# Reading a minibinder interface on an XRE family regulator

A helical phenylalanine marks the site on our target, a bacterial XRE family transcriptional regulator. Both helix 1 and helix 2 of an 82-residue minibinder rest against it. Every structure here, and every gain, loss or tie in binding, is computed rather than measured.

Target sequence: MIRIPSNRTPPHPGEMLLEEFLIPMNLTQRDLADAIHVPYQHINGIVNGRCNITPSTALRLPKFFGMSADFWMNVQVRWDSFYEILDKN

Starting binder: SEEELQRYIATAREVIRFIRANLKEKPASKMTEREKQMLKGYARVALFYVEFDLENETDEDILEELRKLAKALTELLEILSQ

This is the structural model for those sequences.
């Protein structure tokens, strides 16, 4: 579990996807990409912090993980909001 | 903003409802490890953000709600770890 004090950067959404879902579930990035019908490089980009979770990906993730696209969009929004504040400092 | 925070609180409530619904259909003892880790993943991420908000909020009504969410998520994680 990752805990962030108020003066630290939250992890990128891809780090959360990897550390809190893929690794504990013993799933590879390719397993996920195949399951939600996106290219492997897209999942790899998200996990490595090069790509955002787009609305399209957020709509696909529940096919494998359940719940809703809103969960994943909110994870991305939290990162975007914190990153914007950090960049201005 | 207040609107963003209420959306985050609603999402944490949704996570709790989702996990509880899964536990009603199948007790944790009947779940595969992969199924349990999927639910625990959602609970861990939700709890992370609830705890982050607890450290940054000052409104007592909001803090009380966040504490209730944290307690519920922690209890669900314990159930899923058995």
């Amino acid at each position: 579990m990752i805990r962030i004090p108020s003066n630290r950067t939250p992890p990128h959404p891809g780090e959360m996807l990897l550390e809190e879902f893929l690794i504990p579930m013993n799933l590879t990035q390719r397993d996920l990409a195949d399951a939600i019908h996106v290219p492997y490089q897209h999942i790899n980009g998200i996990v490595n912090g090069r790509c955002n979770i787009t609305p399209s990906t957020a709509l696909r993730l529940p096919k494998f993980f359940g719940m809703s696209a809103d969960f994943w969009m909110n994870v991305q929004v939290r990162w975007d909001s914190f990153y914007e504040i950090l960049d201005k400092n | 903003s207040e609107e963003e925070l209420q959306r985050y609180i609603a999402t944490a409530r949704e996570v709790i409802r989702f996990i509880r619904a899964n536990l009603k259909e199948k007790p944790a003892s009947k779940m595969t490890e992969r199924e349990k880790q999927m639910l625990k993943g959602y609970a861990r991420v939700a709890l992370f953000y609830v705890e982050f908000d607890l450290e940054n909020e000052t409104d007592e009504d909001i803090l009380e709600e966040l504490r209730k969410l944290a307690k519920a998520l922690t209890e669900l994680l314990e159930i899923l770890s058995q």

Each mutant is compared with the template, the best design so far. Mutations are always in the binder.

## The aromatic cluster and its rim

We begin with Tyr42 to Phe in helix 2. The tyrosine lies against target Phe21, Phe65, Met67, Phe71 and Trp72, hydrogen bonding to Trp72 and the Gly66 backbone. Predicted affinity is improved, and this mutant becomes the template. Phenylalanine keeps the packing without the hydrogen bonds, suggesting that burying the hydroxyl costs more than those bonds repay.

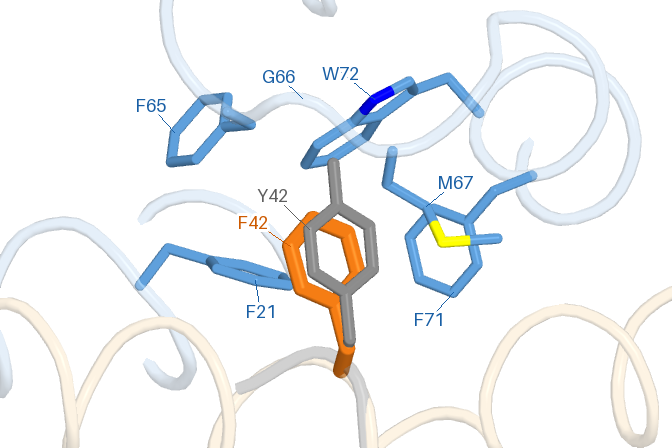
Tyr42 to Phe, with the old side chain gray, the new one orange, and target residues including Phe21, Phe71 and Trp72 blue. These views use one predicted model apiece and draw its polar contacts as dashes; the description keeps to bonds found in a majority of the models.

In helix 1, take Glu4 to Gly, Val15 to Ala and Phe18 to Leu. On the target, Glu4 grazes Ser81, Val15 meets Met67 and Phe71, and Phe18 covers Gly66 and Met67. Predicted binding moves downward. Ala15 only brushes Met67 and Leu18 loses Gly66, so thinner packing is a plausible cause, although glycine may also loosen the helix.

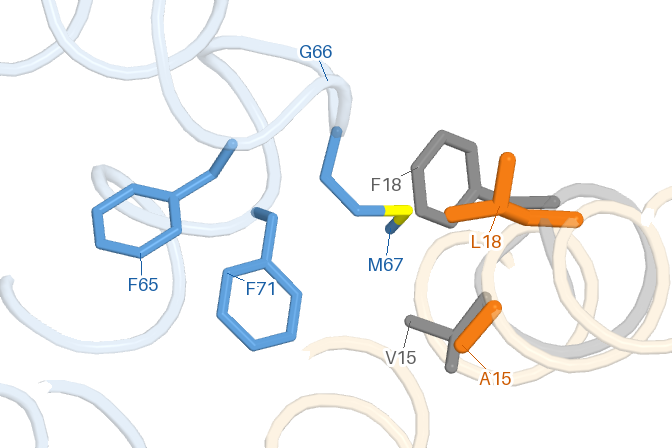
Phe18 to Leu and Val15 to Ala beside target Gly66, Met67 and Phe71.

Glu51 to Asp shortens a helix 2 residue that forms a salt bridge with target Arg8. The mutation seems inconsequential for predicted binding and is not kept. Aspartate finds no lasting partner, so the bridge probably contributes little.

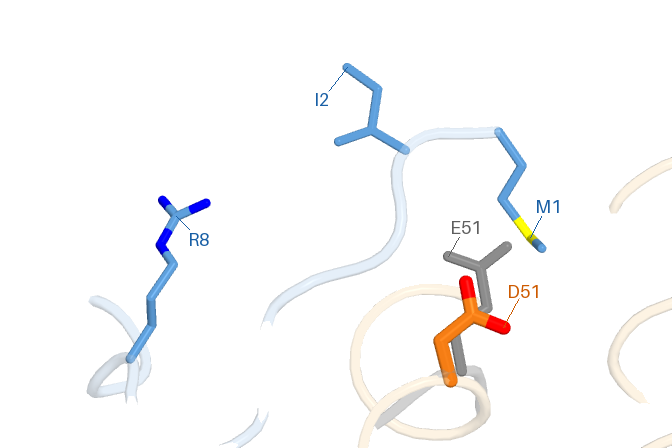
Glu51 to Asp near target Arg8.

Next come Tyr8 to Ser, Glu14 to Tyr and Phe42 to Gly. Tyr8 leans on target Asn74 and Arg78, Glu14 contacts target Met67 and Ser68 near Asp70, and Phe42 fills the aromatic cluster. Following these mutations, the modelled complex shows severely impaired binding. Ser8 hydrogen bonds to Arg78 and Tyr14 to the Met67 backbone, but Gly42 hardly reaches the cluster. The missing ring is the likeliest cause, though it is not tested alone.

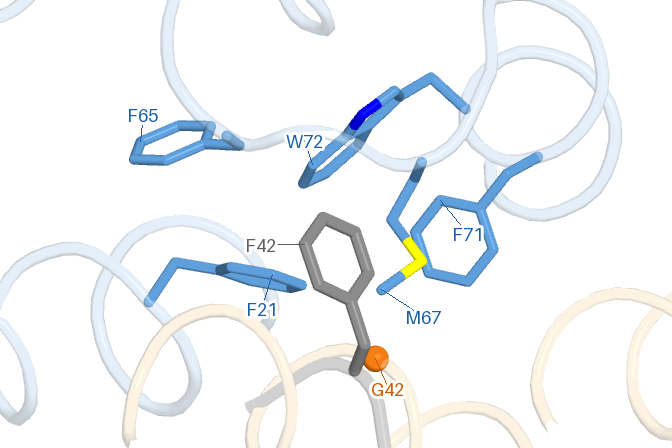
Phe42 to Gly among target Phe21, Phe65, Met67, Phe71 and Trp72.

## Along helix 2

Consider Tyr8 to Asn, Val45 to Phe and Glu55 to Lys. On the target, Tyr8 touches Asn74 and Arg78, Val45 sits among Met16, Glu20, Phe21 and Phe71, and Glu55 skims Asn7 and Arg8. Predicted affinity is heavily compromised. Asn8 hydrogen bonds to Arg78, Lys55 has no stable partner, and Phe45 trades Glu20 and Phe21 for target Val75 and Arg78. Helix 1 contacts also shift, so the ring may be too bulky here.

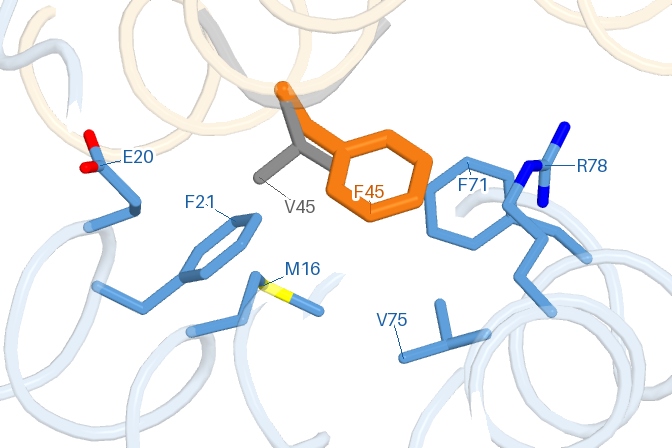
Val45 to Phe near target Met16, Phe71, Val75 and Arg78.

Met38 to Tyr replaces a flexible side chain lying against target Met25 and Phe65. Computed binding heads sharply downward. Tyrosine retains both neighbours and hydrogen bonds to the Phe65 backbone, but binder Val15 loses target Met67 and binder Val45 loses target Phe21. Accommodating the rigid ring perhaps disturbs packing elsewhere.

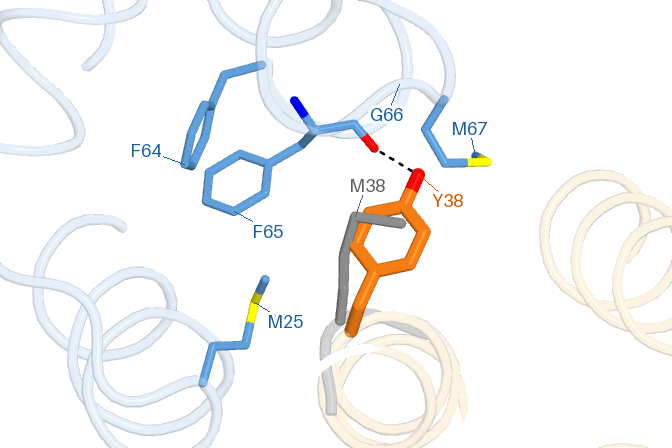
Met38 to Tyr beside target Met25 and Phe65.

Now combine Met38 to Ile, Tyr49 to Trp and Phe52 to Met. On the target, Met38 contacts Met25 and Phe65, Tyr49 contacts Met16 and Arg78, and Phe52 grazes Arg8 and Arg78. In the template, this set seems unfavorable to predicted binding. Ile38 keeps the same neighbours, Trp49 adds target Val75, and Met52 settles against target Arg8, Thr9, Pro10 and Arg78. Contacts lost by binder Arg34 and Val45 may offset these gains.

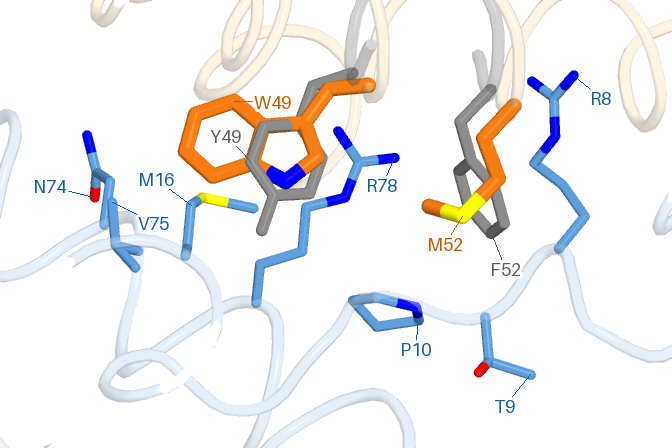
Tyr49 to Trp and Phe52 to Met near target Pro10, Met16, Val75 and Arg78.

## The polar contacts of helix 2

Asn56 to Ser alters a residue with no persistent target contact. Afterward, the modelled complex shows essentially unchanged binding, and the template stays. A backbone hydrogen bond forms with target Arg3, apparently too peripheral to matter.

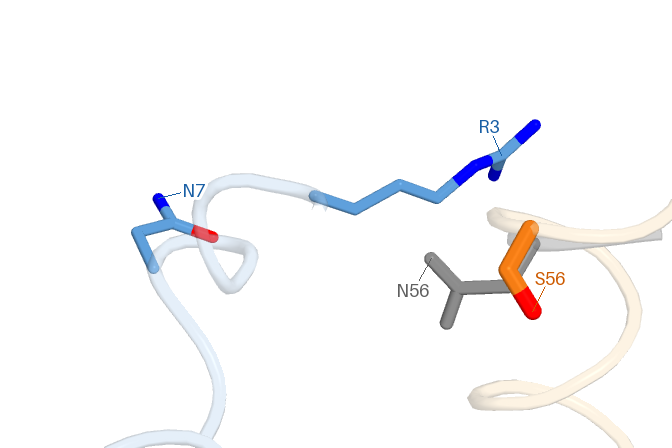
Asn56 to Ser near target Arg3 and Asn7.

Another mutant carries Arg34 to Leu, Asp53 to Glu and Glu55 to Met. Arg34 lies on target Met25 and Leu27 and hydrogen bonds to the Met25 and Asn26 backbones. Asp53 pairs with target Arg78, while Glu55 brushes target Asn7 and Arg8. Expected affinity is compromised. Glu53 preserves the salt bridge, Met55 lacks a partner, and Leu34 keeps only its packing against Met25. Leucine's side chain cannot donate hydrogen bonds, which may explain the decline.

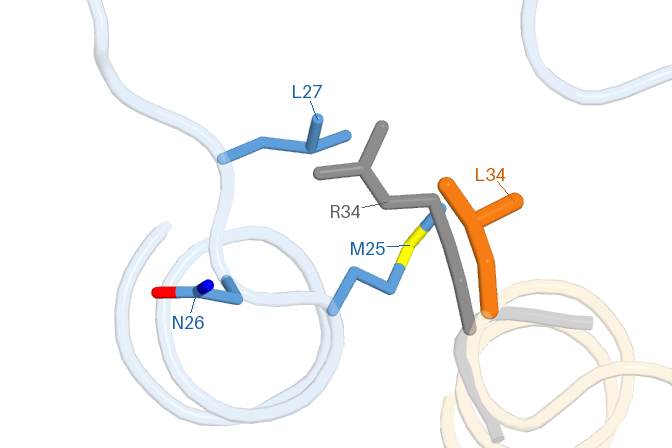
Arg34 to Leu beside target Met25, Asn26 and Leu27.

Take Phe42 to Glu, Arg44 to Glu and Glu55 to Ile. Phe42 occupies the aromatic cluster, Arg44 holds target Glu20 by a salt bridge and a backbone hydrogen bond, and Glu55 makes only glancing contact. Predicted binding falls steeply. No reliable arrangement of the complex emerges, so new contacts cannot be assigned. Burying a charge at 42 and facing Glu20 with another acid are both plausible penalties.

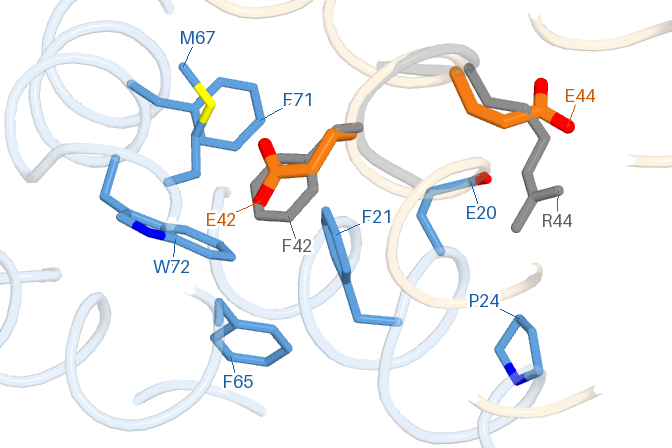
Phe42 to Glu and Arg44 to Glu, laid onto the template's pose, near target Glu20, Phe21 and Phe71.

## Against the target's loops

Here the mutations are Phe18 to Asn, Phe48 to Ser and Glu55 to Asp. On the target, Phe18 covers Gly66 and Met67, Phe48 covers Arg8, Pro10 and Pro11, and Glu55 skims Asn7 and Arg8. The combination appears unfavorable to computed binding. Asn18 retains only Met67, and neither Ser48 nor Asp55 holds a contact. Small polar groups probably cannot replace the broad surfaces of the rings.

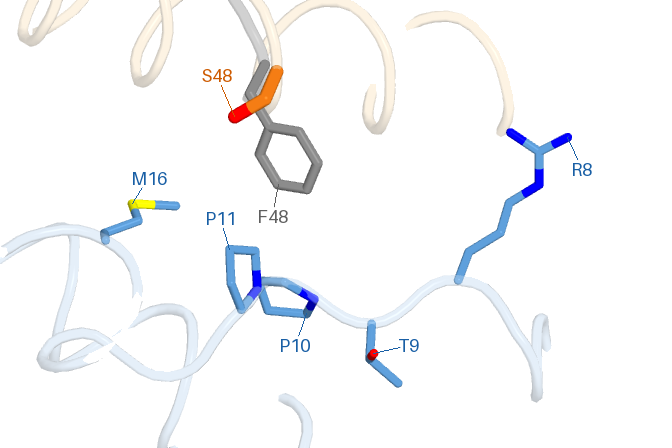
Phe48 to Ser near target Arg8, Pro10 and Pro11.

Now take Glu14 to Arg, Met38 to Arg and Glu55 to Asp. Glu14 touches target Met67 and Ser68 near the like-charged Asp70, Met38 meets target Met25 and Phe65, and Glu55 remains marginal. Following these mutations, the modelled complex shows improved binding, and all three enter the template. Arg14 keeps Met67 and forms a salt bridge with Asp70. Arg38 keeps methionine's neighbours and hydrogen bonds to the Phe65 backbone, while Asp55 has no regular partner. Either arginine might help, but Tyr38 bonds to the same backbone, so that bond alone is no explanation.

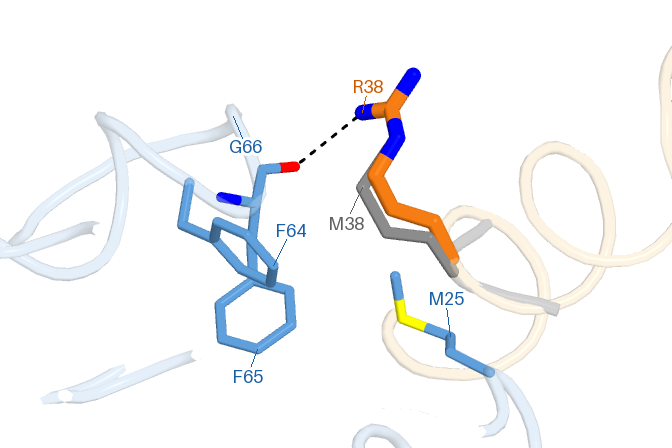
Met38 to Arg beside target Met25 and Phe65.

## Around target Arg78

The next mutant combines Arg14 to Glu, Tyr49 to Phe and Phe52 to Leu. On the target, Arg14 pairs with Asp70, Tyr49 rests on Met16 and Arg78, and Phe52 brushes Pro10 and Arg78. Predicted affinity is about unaltered, and the template stands. Glu14 exchanges the bridge for a hydrogen bond to target Ser68, Phe49 adds target Pro10, and Leu52 meets target Arg8. Either the bridge matters little or the other mutations compensate.

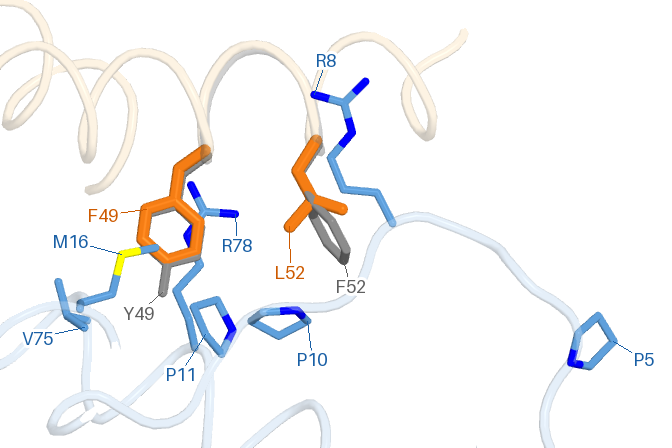
Tyr49 to Phe and Phe52 to Leu near target Arg8, Pro10, Met16 and Arg78.

Tyr8 to Asn, now alone, replaces the ring lying against target Asn74 and Arg78. Computed binding moves in no clear direction, so tyrosine stays. Asn8 hydrogen bonds to Asn74 as binder Thr11 loses its own bond there. This ring seems dispensable, which points to the accompanying mutations in the earlier position 8 mutants.

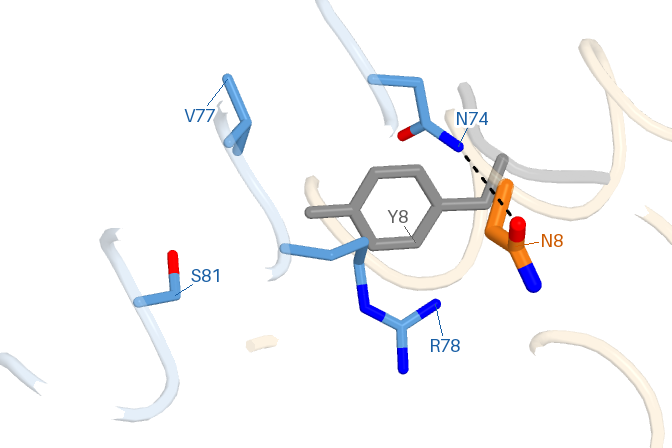
Tyr8 to Asn beside target Asn74 and Arg78.

## The flanks of the site

Consider Phe18 to Leu, Arg38 to Glu and Phe52 to Tyr. On the target, Phe18 covers Gly66 and Met67, Arg38 engages Met25 and Phe65, and Phe52 grazes Pro10 and Arg78. These mutations seem strongly unfavorable to predicted binding. Leu18 loses Gly66, Tyr52 remains marginal, and Glu38 hydrogen bonds to the backbone of Gly66 instead of Phe65. An acid may sit poorly beside carbonyls and nonpolar groups, though Leu18 could share responsibility.

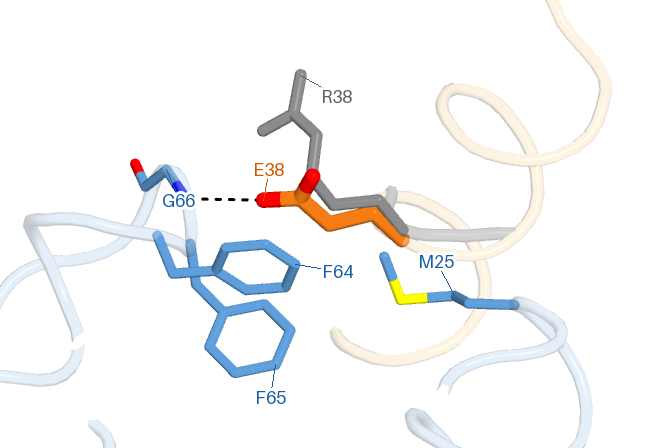
Arg38 to Glu beside target Met25, Phe65 and Gly66.

Glu51 to Asp returns in a template where the glutamate has no stable target partner. The resulting complex shows practically unchanged predicted binding, and the mutation is not kept. Aspartate just reaches target Arg8, again suggesting a peripheral position.

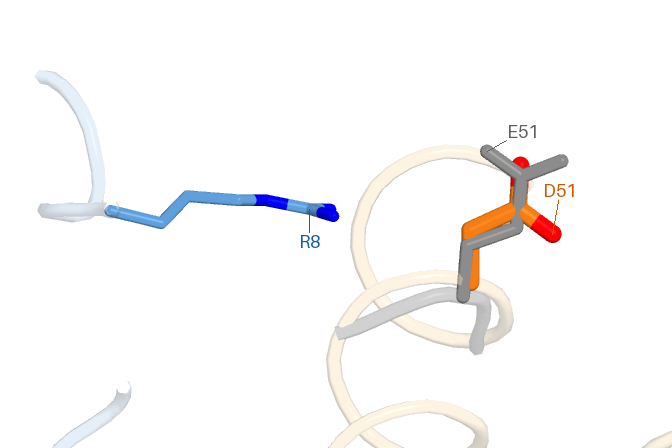
Glu51 to Asp with target Arg8.

## The whole interface

The best design carries Glu14 to Arg, Met38 to Arg, Tyr42 to Phe and Glu55 to Asp, and is predicted to bind better than the starting binder.

Final binder: SEEELQRYIATARRVIRFIRANLKEKPASKMTEREKQRLKGFARVALFYVEFDLDNETDEDILEELRKLAKALTELLEILSQ

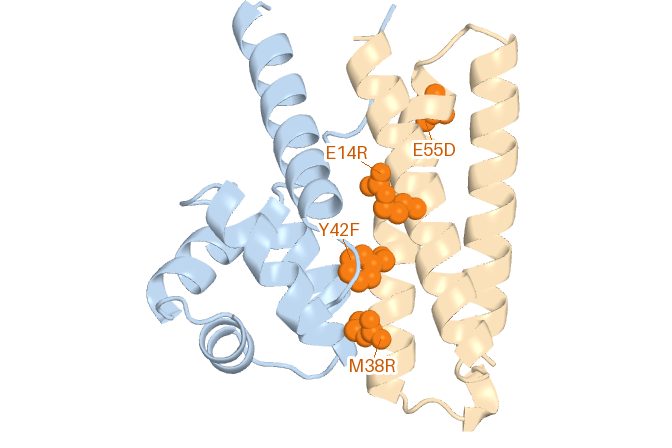
The final complex, with the target pale blue, the binder pale orange, and side chains that differ from the start as orange spheres.

The predictions favor a nonpolar core around target Phe71, most clearly with phenylalanine at binder position 42. Combined mutants suggest keeping compact valines at 15 and 45 and aromatic rings at 18 and 48. Around this core, the favored design uses arginines: 34 and 38 reach the target backbone, while 14 and 44 pair with target Asp70 and Glu20, although none is tested alone. Binder positions 8, 51 and 56 tolerate the single mutations tried.

The predictions argue against tyrosine at 38 and, less directly, against an acid at 38, 42 or 44, a cavity at 42, or a bulky ring at 45. They favor well-fitted nonpolar packing over an extra hydrogen bond that disturbs it.